# Mutating a nanobody against ribonuclease P protein subunit p14

Target, ribonuclease P protein subunit p14: MPAPATSYERIVYKNPSEYHYMKVHLEFQDGGVGLTAAQFKQLLISALKDLFGEVDAALPLDVLTYEEKTLSAILRICSSGLVKLWSSLTLLGSYKGKNCAFRVIQVSPFLLALSGNSRELVLN

Starting nanobody, numbered sequentially rather than by an antibody scheme: DVQLVESGGGLVQAGGSLRLSCAASGFTFSEALMYWGRQAPGKGREWVSGILIEYGLMAYASSVKGRFTISRDNAKNTLYLQMNNLKPEDTALYYCVKIPLGPSGYYRRRGRRLYWGQGTQVTVSS

Every structure and every verdict on binding here comes from computation, not from experiment.

## Round 1: L57M

Nanobody L57, in CDR2, rests against target H20 and L82; what does methionine do in its place?

Predicted binding is essentially unchanged, and the starting design remains the incumbent. M57 meets the same partners, so it seems an adequate hydrophobic substitute, although the pose shifts and nanobody R112 loses its hydrogen bonds to the target backbone.

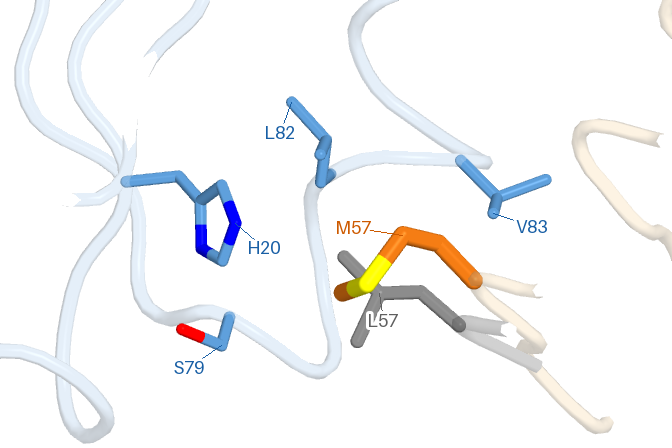
L57M, with the old side chain in gray, the new one in orange, and target H20, S79, L82 and V83 in blue. In every panel, a dashed line is a polar contact in that particular model; the discussion ignores those that don't recur across predictions.

## Round 2: Y55S

What happens when nanobody Y55, a CDR2 tyrosine that only grazes target V107, shrinks to serine?

The score rates the two designs alike, so Y55 stays. Serine makes no lasting contact with the target, which suggests the ring contributes little at this stage.

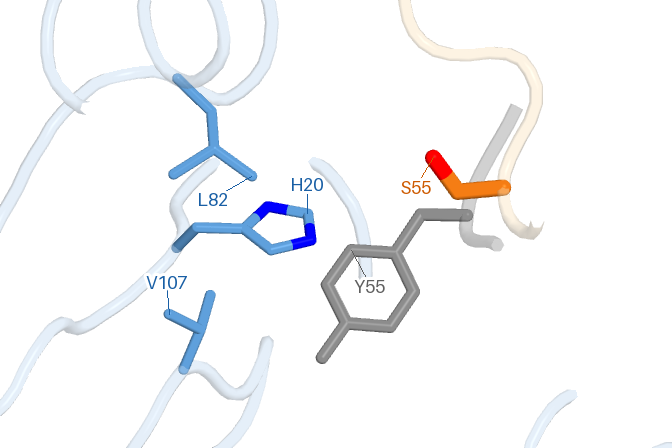
Y55S beside target H20, L82 and V107.

## Round 3: P100Y

In CDR3, nanobody P100 just brushes target T90; how does tyrosine compare?

It ties with the incumbent and is not kept. Despite its bulk, Y100 also only brushes T90, so the ring apparently finds nothing to settle against. The pose moves, and nanobody R112 again loses its hydrogen bonds to the target backbone.

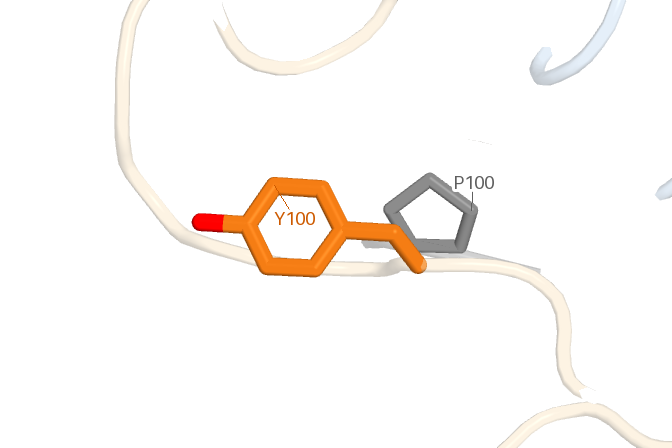
P100Y, with no target residue near enough to draw.

## Round 4: Y35W

Nanobody Y35, in CDR1, has no consistent contact with the target; what follows from making it tryptophan?

Predicted binding is stronger, and the mutant becomes the incumbent. W35 lies against target L51, F52, S87 and L91 and forms a hydrogen bond with S87. The larger indole probably reaches a mostly hydrophobic patch that tyrosine misses, while its NH suits the serine. The pose and some CDR3 contacts also change.

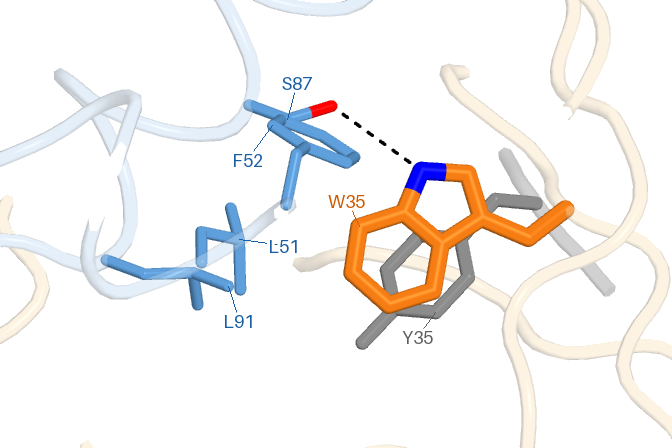
Y35W among target L51, F52, S87 and L91.

## Round 5: W35V

What if nanobody W35, now touching target L51, F52, S87 and L91, becomes valine?

This design is inferior by the score, and W35 is retained. In a shifted pose, V35 scarcely reaches S87, and both the packing and the hydrogen bond are gone. Taken with tyrosine, this suggests that the site calls for tryptophan's size and shape, beyond mere hydrophobicity.

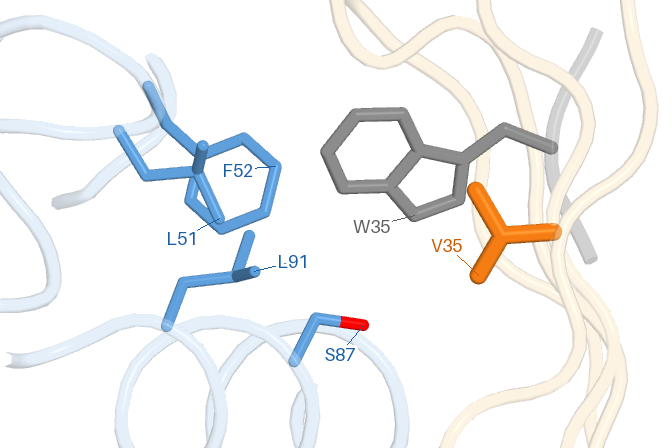
W35V with target L51, F52, S87 and L91.

## Round 6: L57K

How does lysine fare in place of nanobody L57, which still sits against target H20 and L82?

Predicted binding holds level, and leucine stays. The pose adjusts, with K57 keeping H20 but losing L82. Since methionine is also tolerated, this position seems undemanding, perhaps because all three side chains offer H20 a stretch of hydrocarbon.

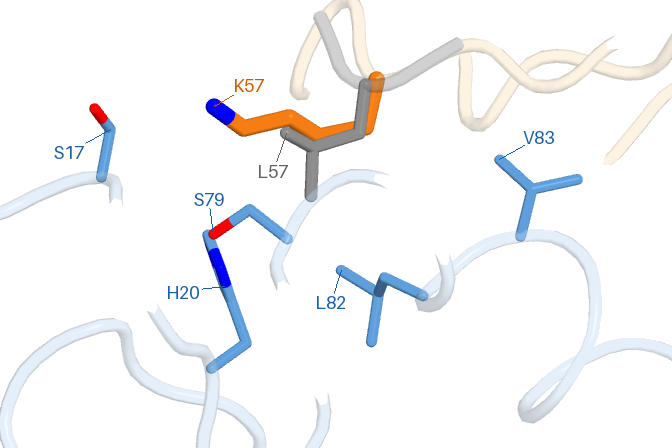
L57K near target S17, H20, S79, L82 and V83.

## Round 7: G50D

Nanobody G50, in CDR2, makes only glancing contact with target V83; what does aspartate do there?

The result is weaker predicted binding, so glycine stays. D50 presses on V83, the pose shifts, and nanobody L52 and L57 both lose target L82, while nanobody W47 loses target F52. New contacts form elsewhere, but a carboxylate is probably costly to fit against this nonpolar surface.

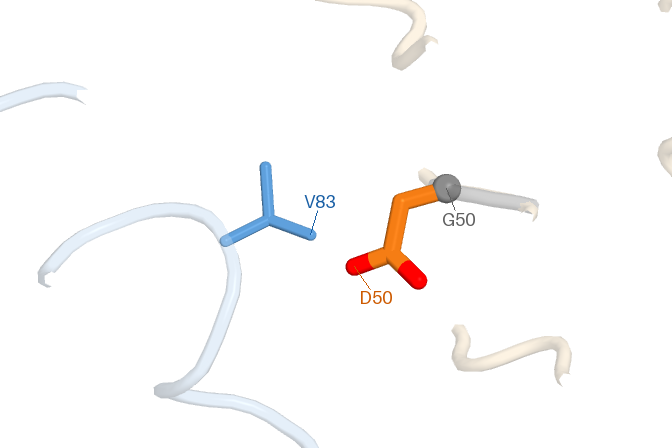
G50D beside target V83, with the old nanobody overlaid on the new pose.

## Round 8: G102N

What comes of putting asparagine at nanobody G102, a CDR3 glycine that lightly touches target T90?

The mutant is superior by the score, and G102N joins Y35W in the incumbent. N102 itself only skims target V104, so its own contacts do not explain the gain. The effect may be indirect: the pose shifts, and nanobody Y106 gains a hydrogen bond to target E27.

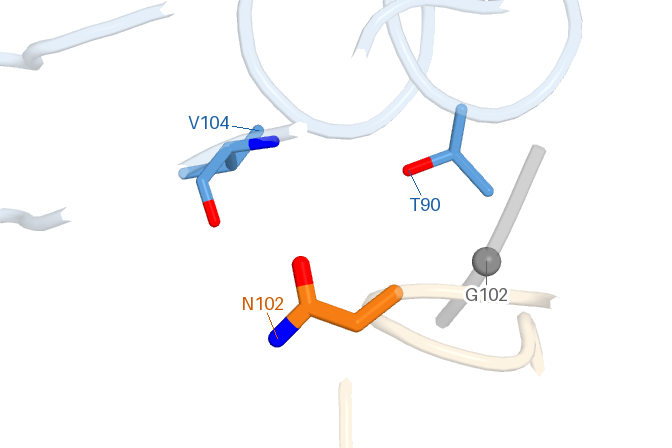
G102N with target T90 and V104.

## Round 9: R108G

Nanobody R108, in CDR3, hardly reaches target G93; what happens when glycine removes its side chain?

Predicted binding stays about where it was, and arginine is kept. G108 forms backbone-to-backbone hydrogen bonds with target G93 and C100, while nanobody Y106 loses its bond to target E27. The gains and the loss may cancel.

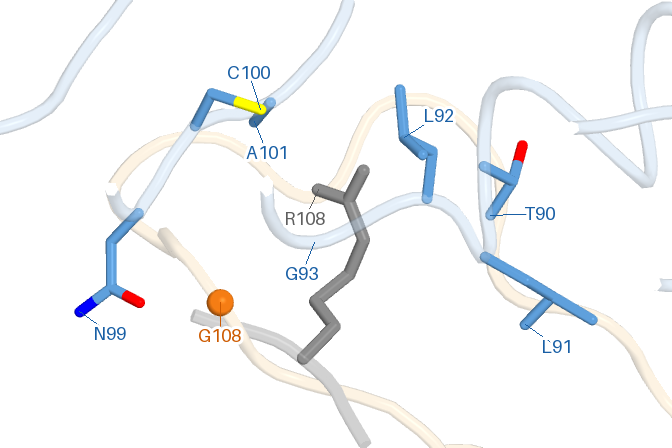
R108G with target residues including L92, G93, N99 and C100.

## Round 10: G50L

With nanobody G50 still only just meeting target V83, how does leucine do in its place?

Predicted binding is far weaker, and the mutation is dropped. L50 contacts target F52 and V83, but the pose shifts and nanobody W35 loses its hydrogen bond to target S87 and its packing on S87 and L91. Since charged and nonpolar replacements both do worse, the likely problem is lack of room.

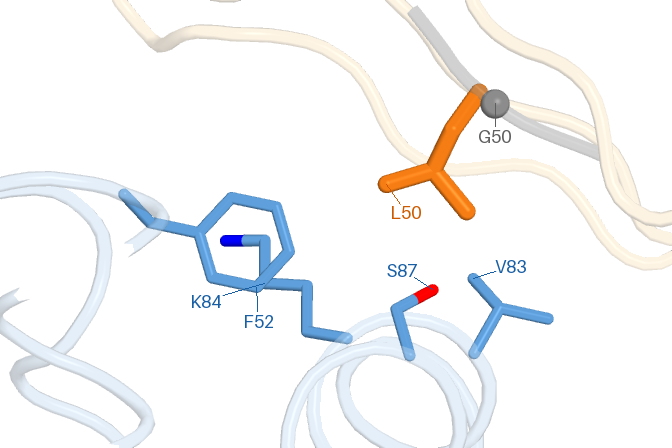
G50L among target F52, V83, K84 and S87.

## Round 11: Y106N

Nanobody Y106, in CDR3, hydrogen-bonds to target E27 and lies along E27, F28 and Q29; what does asparagine change?

By the score, very little, and the incumbent stands. N106 has no stable target contact, but in the shifted pose nanobody L33, P100 and Y107 pick up target W86, T90 and C100, respectively. These contacts may make up for the missing ring.

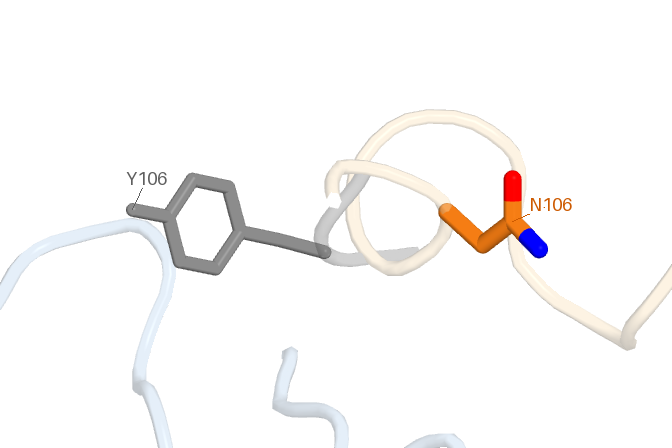
Y106N, with the old nanobody overlaid on the new pose and no target residue close enough to draw.

## Round 12: R108V

What does valine do in place of nanobody R108, whose contact with target G93 is marginal?

It proves inferior by the score and is discarded. V108 only grazes target G93 and C100, and nanobody L33 gains contact with target W86. These changes do not account for the decline.

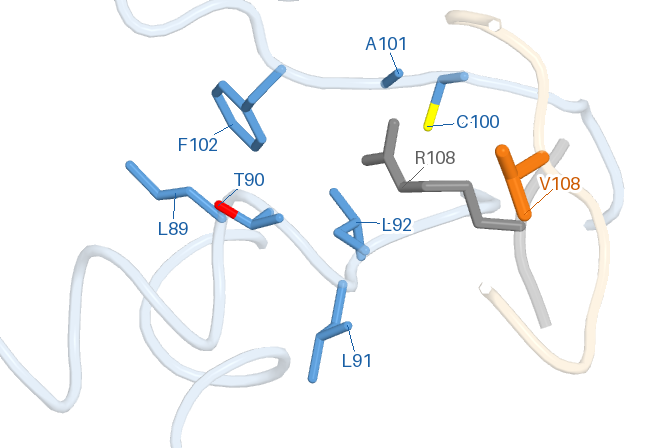
R108V with target residues including T90, L91, L92 and C100.

## Round 13: P100I

Nanobody P100 still only brushes target T90; what is the effect of isoleucine?

Predicted binding strengthens, and P100I is carried forward with Y35W and G102N. I100 likewise makes little contact with T90. Elsewhere, nanobody L33 settles against target W86, and nanobody R108 and R113 gain hydrogen bonds to the backbones of target G97 and T90, respectively. Isoleucine may help CDR3 adopt a better-fitting shape. Removing proline may not be enough, since tyrosine brought no gain in the starting design.

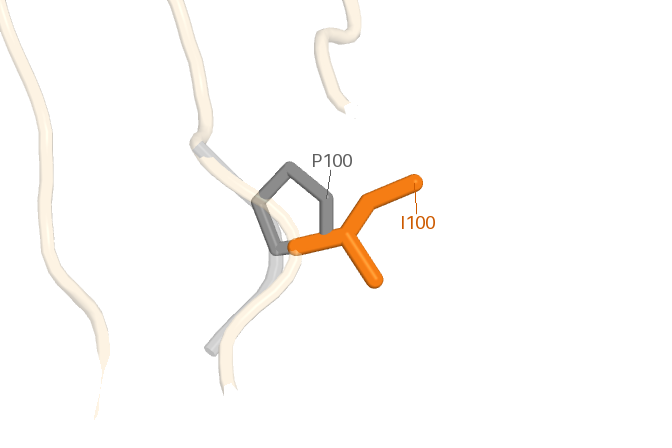
P100I, with no target residue within drawing range.

## Round 14: R108T

Nanobody R108 now leans on target S94 and hydrogen-bonds to target N99 and the G97 backbone; what if it becomes threonine?

The two designs are comparable by the score, and R108 remains. T108 makes only faint contact with target G93 and N99, so arginine's bonds appear dispensable. Threonine is branched like valine, which makes branching alone a doubtful explanation for round 12, though the incumbent has changed since then.

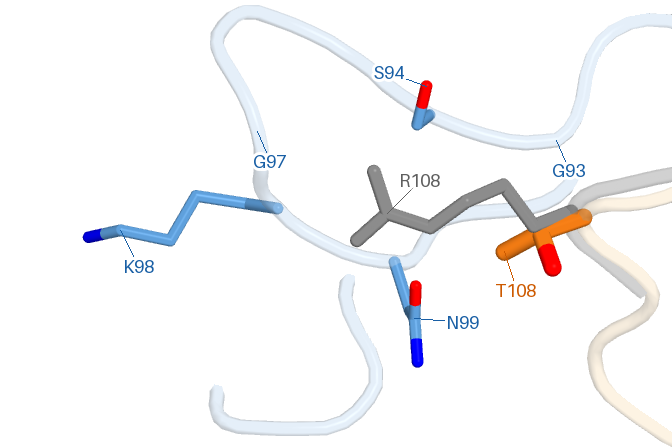
R108T near target G93, S94, G97, K98 and N99.

## Round 15: Y107S

How does serine compare with nanobody Y107, a CDR3 residue that now just skims target G93?

There is no clear change in predicted binding, and tyrosine stays. S107 skims G93 too, suggesting the ring adds little. Nanobody R113 loses hydrogen bonds to the backbones of target L91 and L92 and nears the like-charged target R103, without an evident net penalty.

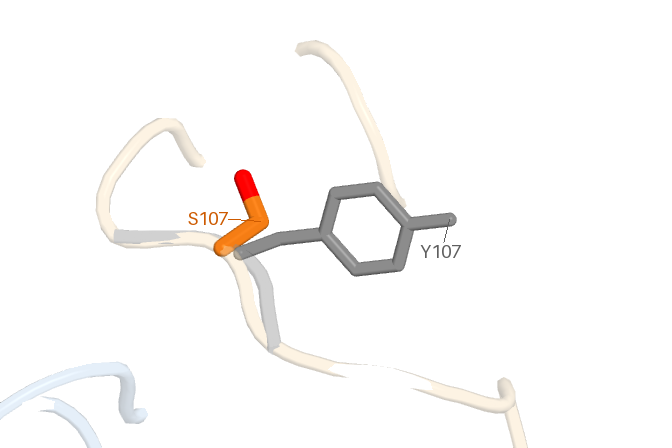
Y107S, with no target residue close enough to appear.

## Round 16: L101N

Nanobody L101, in CDR3, sits against target W86; what happens with asparagine there?

The mutant is far inferior by the score, so L101 is kept. N101 only grazes target W86 and V104. As the pose shifts, nanobody L52 loses target V83, and nanobody Y55 loses target H20 and W86 while gaining a hydrogen bond to the target V107 backbone. A polar amide is probably a poor replacement for leucine in the hydrophobic cluster around W86.

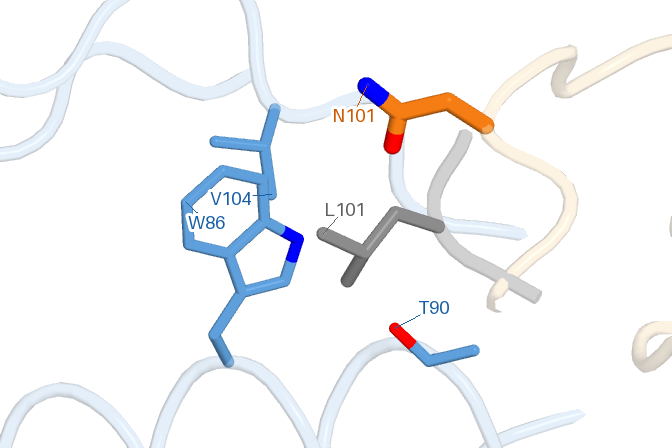
L101N beside target W86, T90 and V104.

## What does this target want from a binder?

The best design carries Y35W, G102N and P100I. Its predicted binding is far stronger than that of the start, and its interface is modelled with confidence.

Final nanobody: DVQLVESGGGLVQAGGSLRLSCAASGFTFSEALMWWGRQAPGKGREWVSGILIEYGLMAYASSVKGRFTISRDNAKNTLYLQMNNLKPEDTALYYCVKIILNPSGYYRRRGRRLYWGQGTQVTVSS

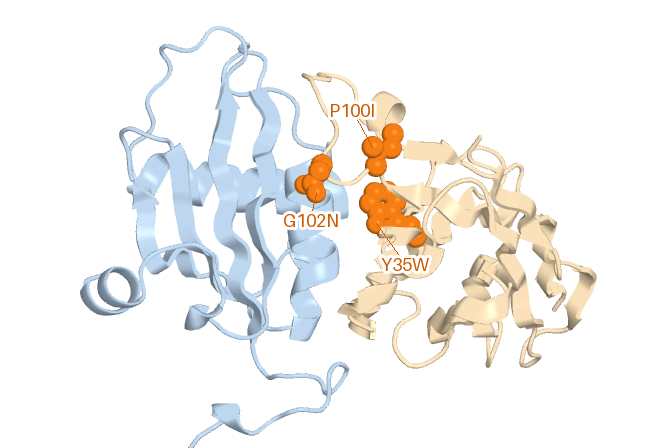
The whole final complex, with the target in pale blue, the nanobody in pale orange and the side chains that differ from the start as orange spheres.

The predictions favor hydrophobic coverage of the target's helices. The clearest preferences are tryptophan at nanobody position 35, reaching target L51 and L91 and hydrogen-bonding to S87, and a nonpolar side chain such as leucine at position 101, against target W86. Nanobody L33, L52 and Y55 also surround W86, while framework W47 covers target F52 and K84, though of these only Y55 is tested.

In CDR3, the predictions favor isoleucine at 100 and asparagine at 102, probably for their effect on the loop, since neither has much target contact. Positions 55, 57, 106 and 107 tolerate the replacements tried, so a modelled contact is not always a needed one.

They disfavor adding a side chain at nanobody G50, shrinking W35, making L101 polar and placing valine at 108. Above all, they count against changes that gain local contacts while disturbing the packing around nanobody W35 or target W86.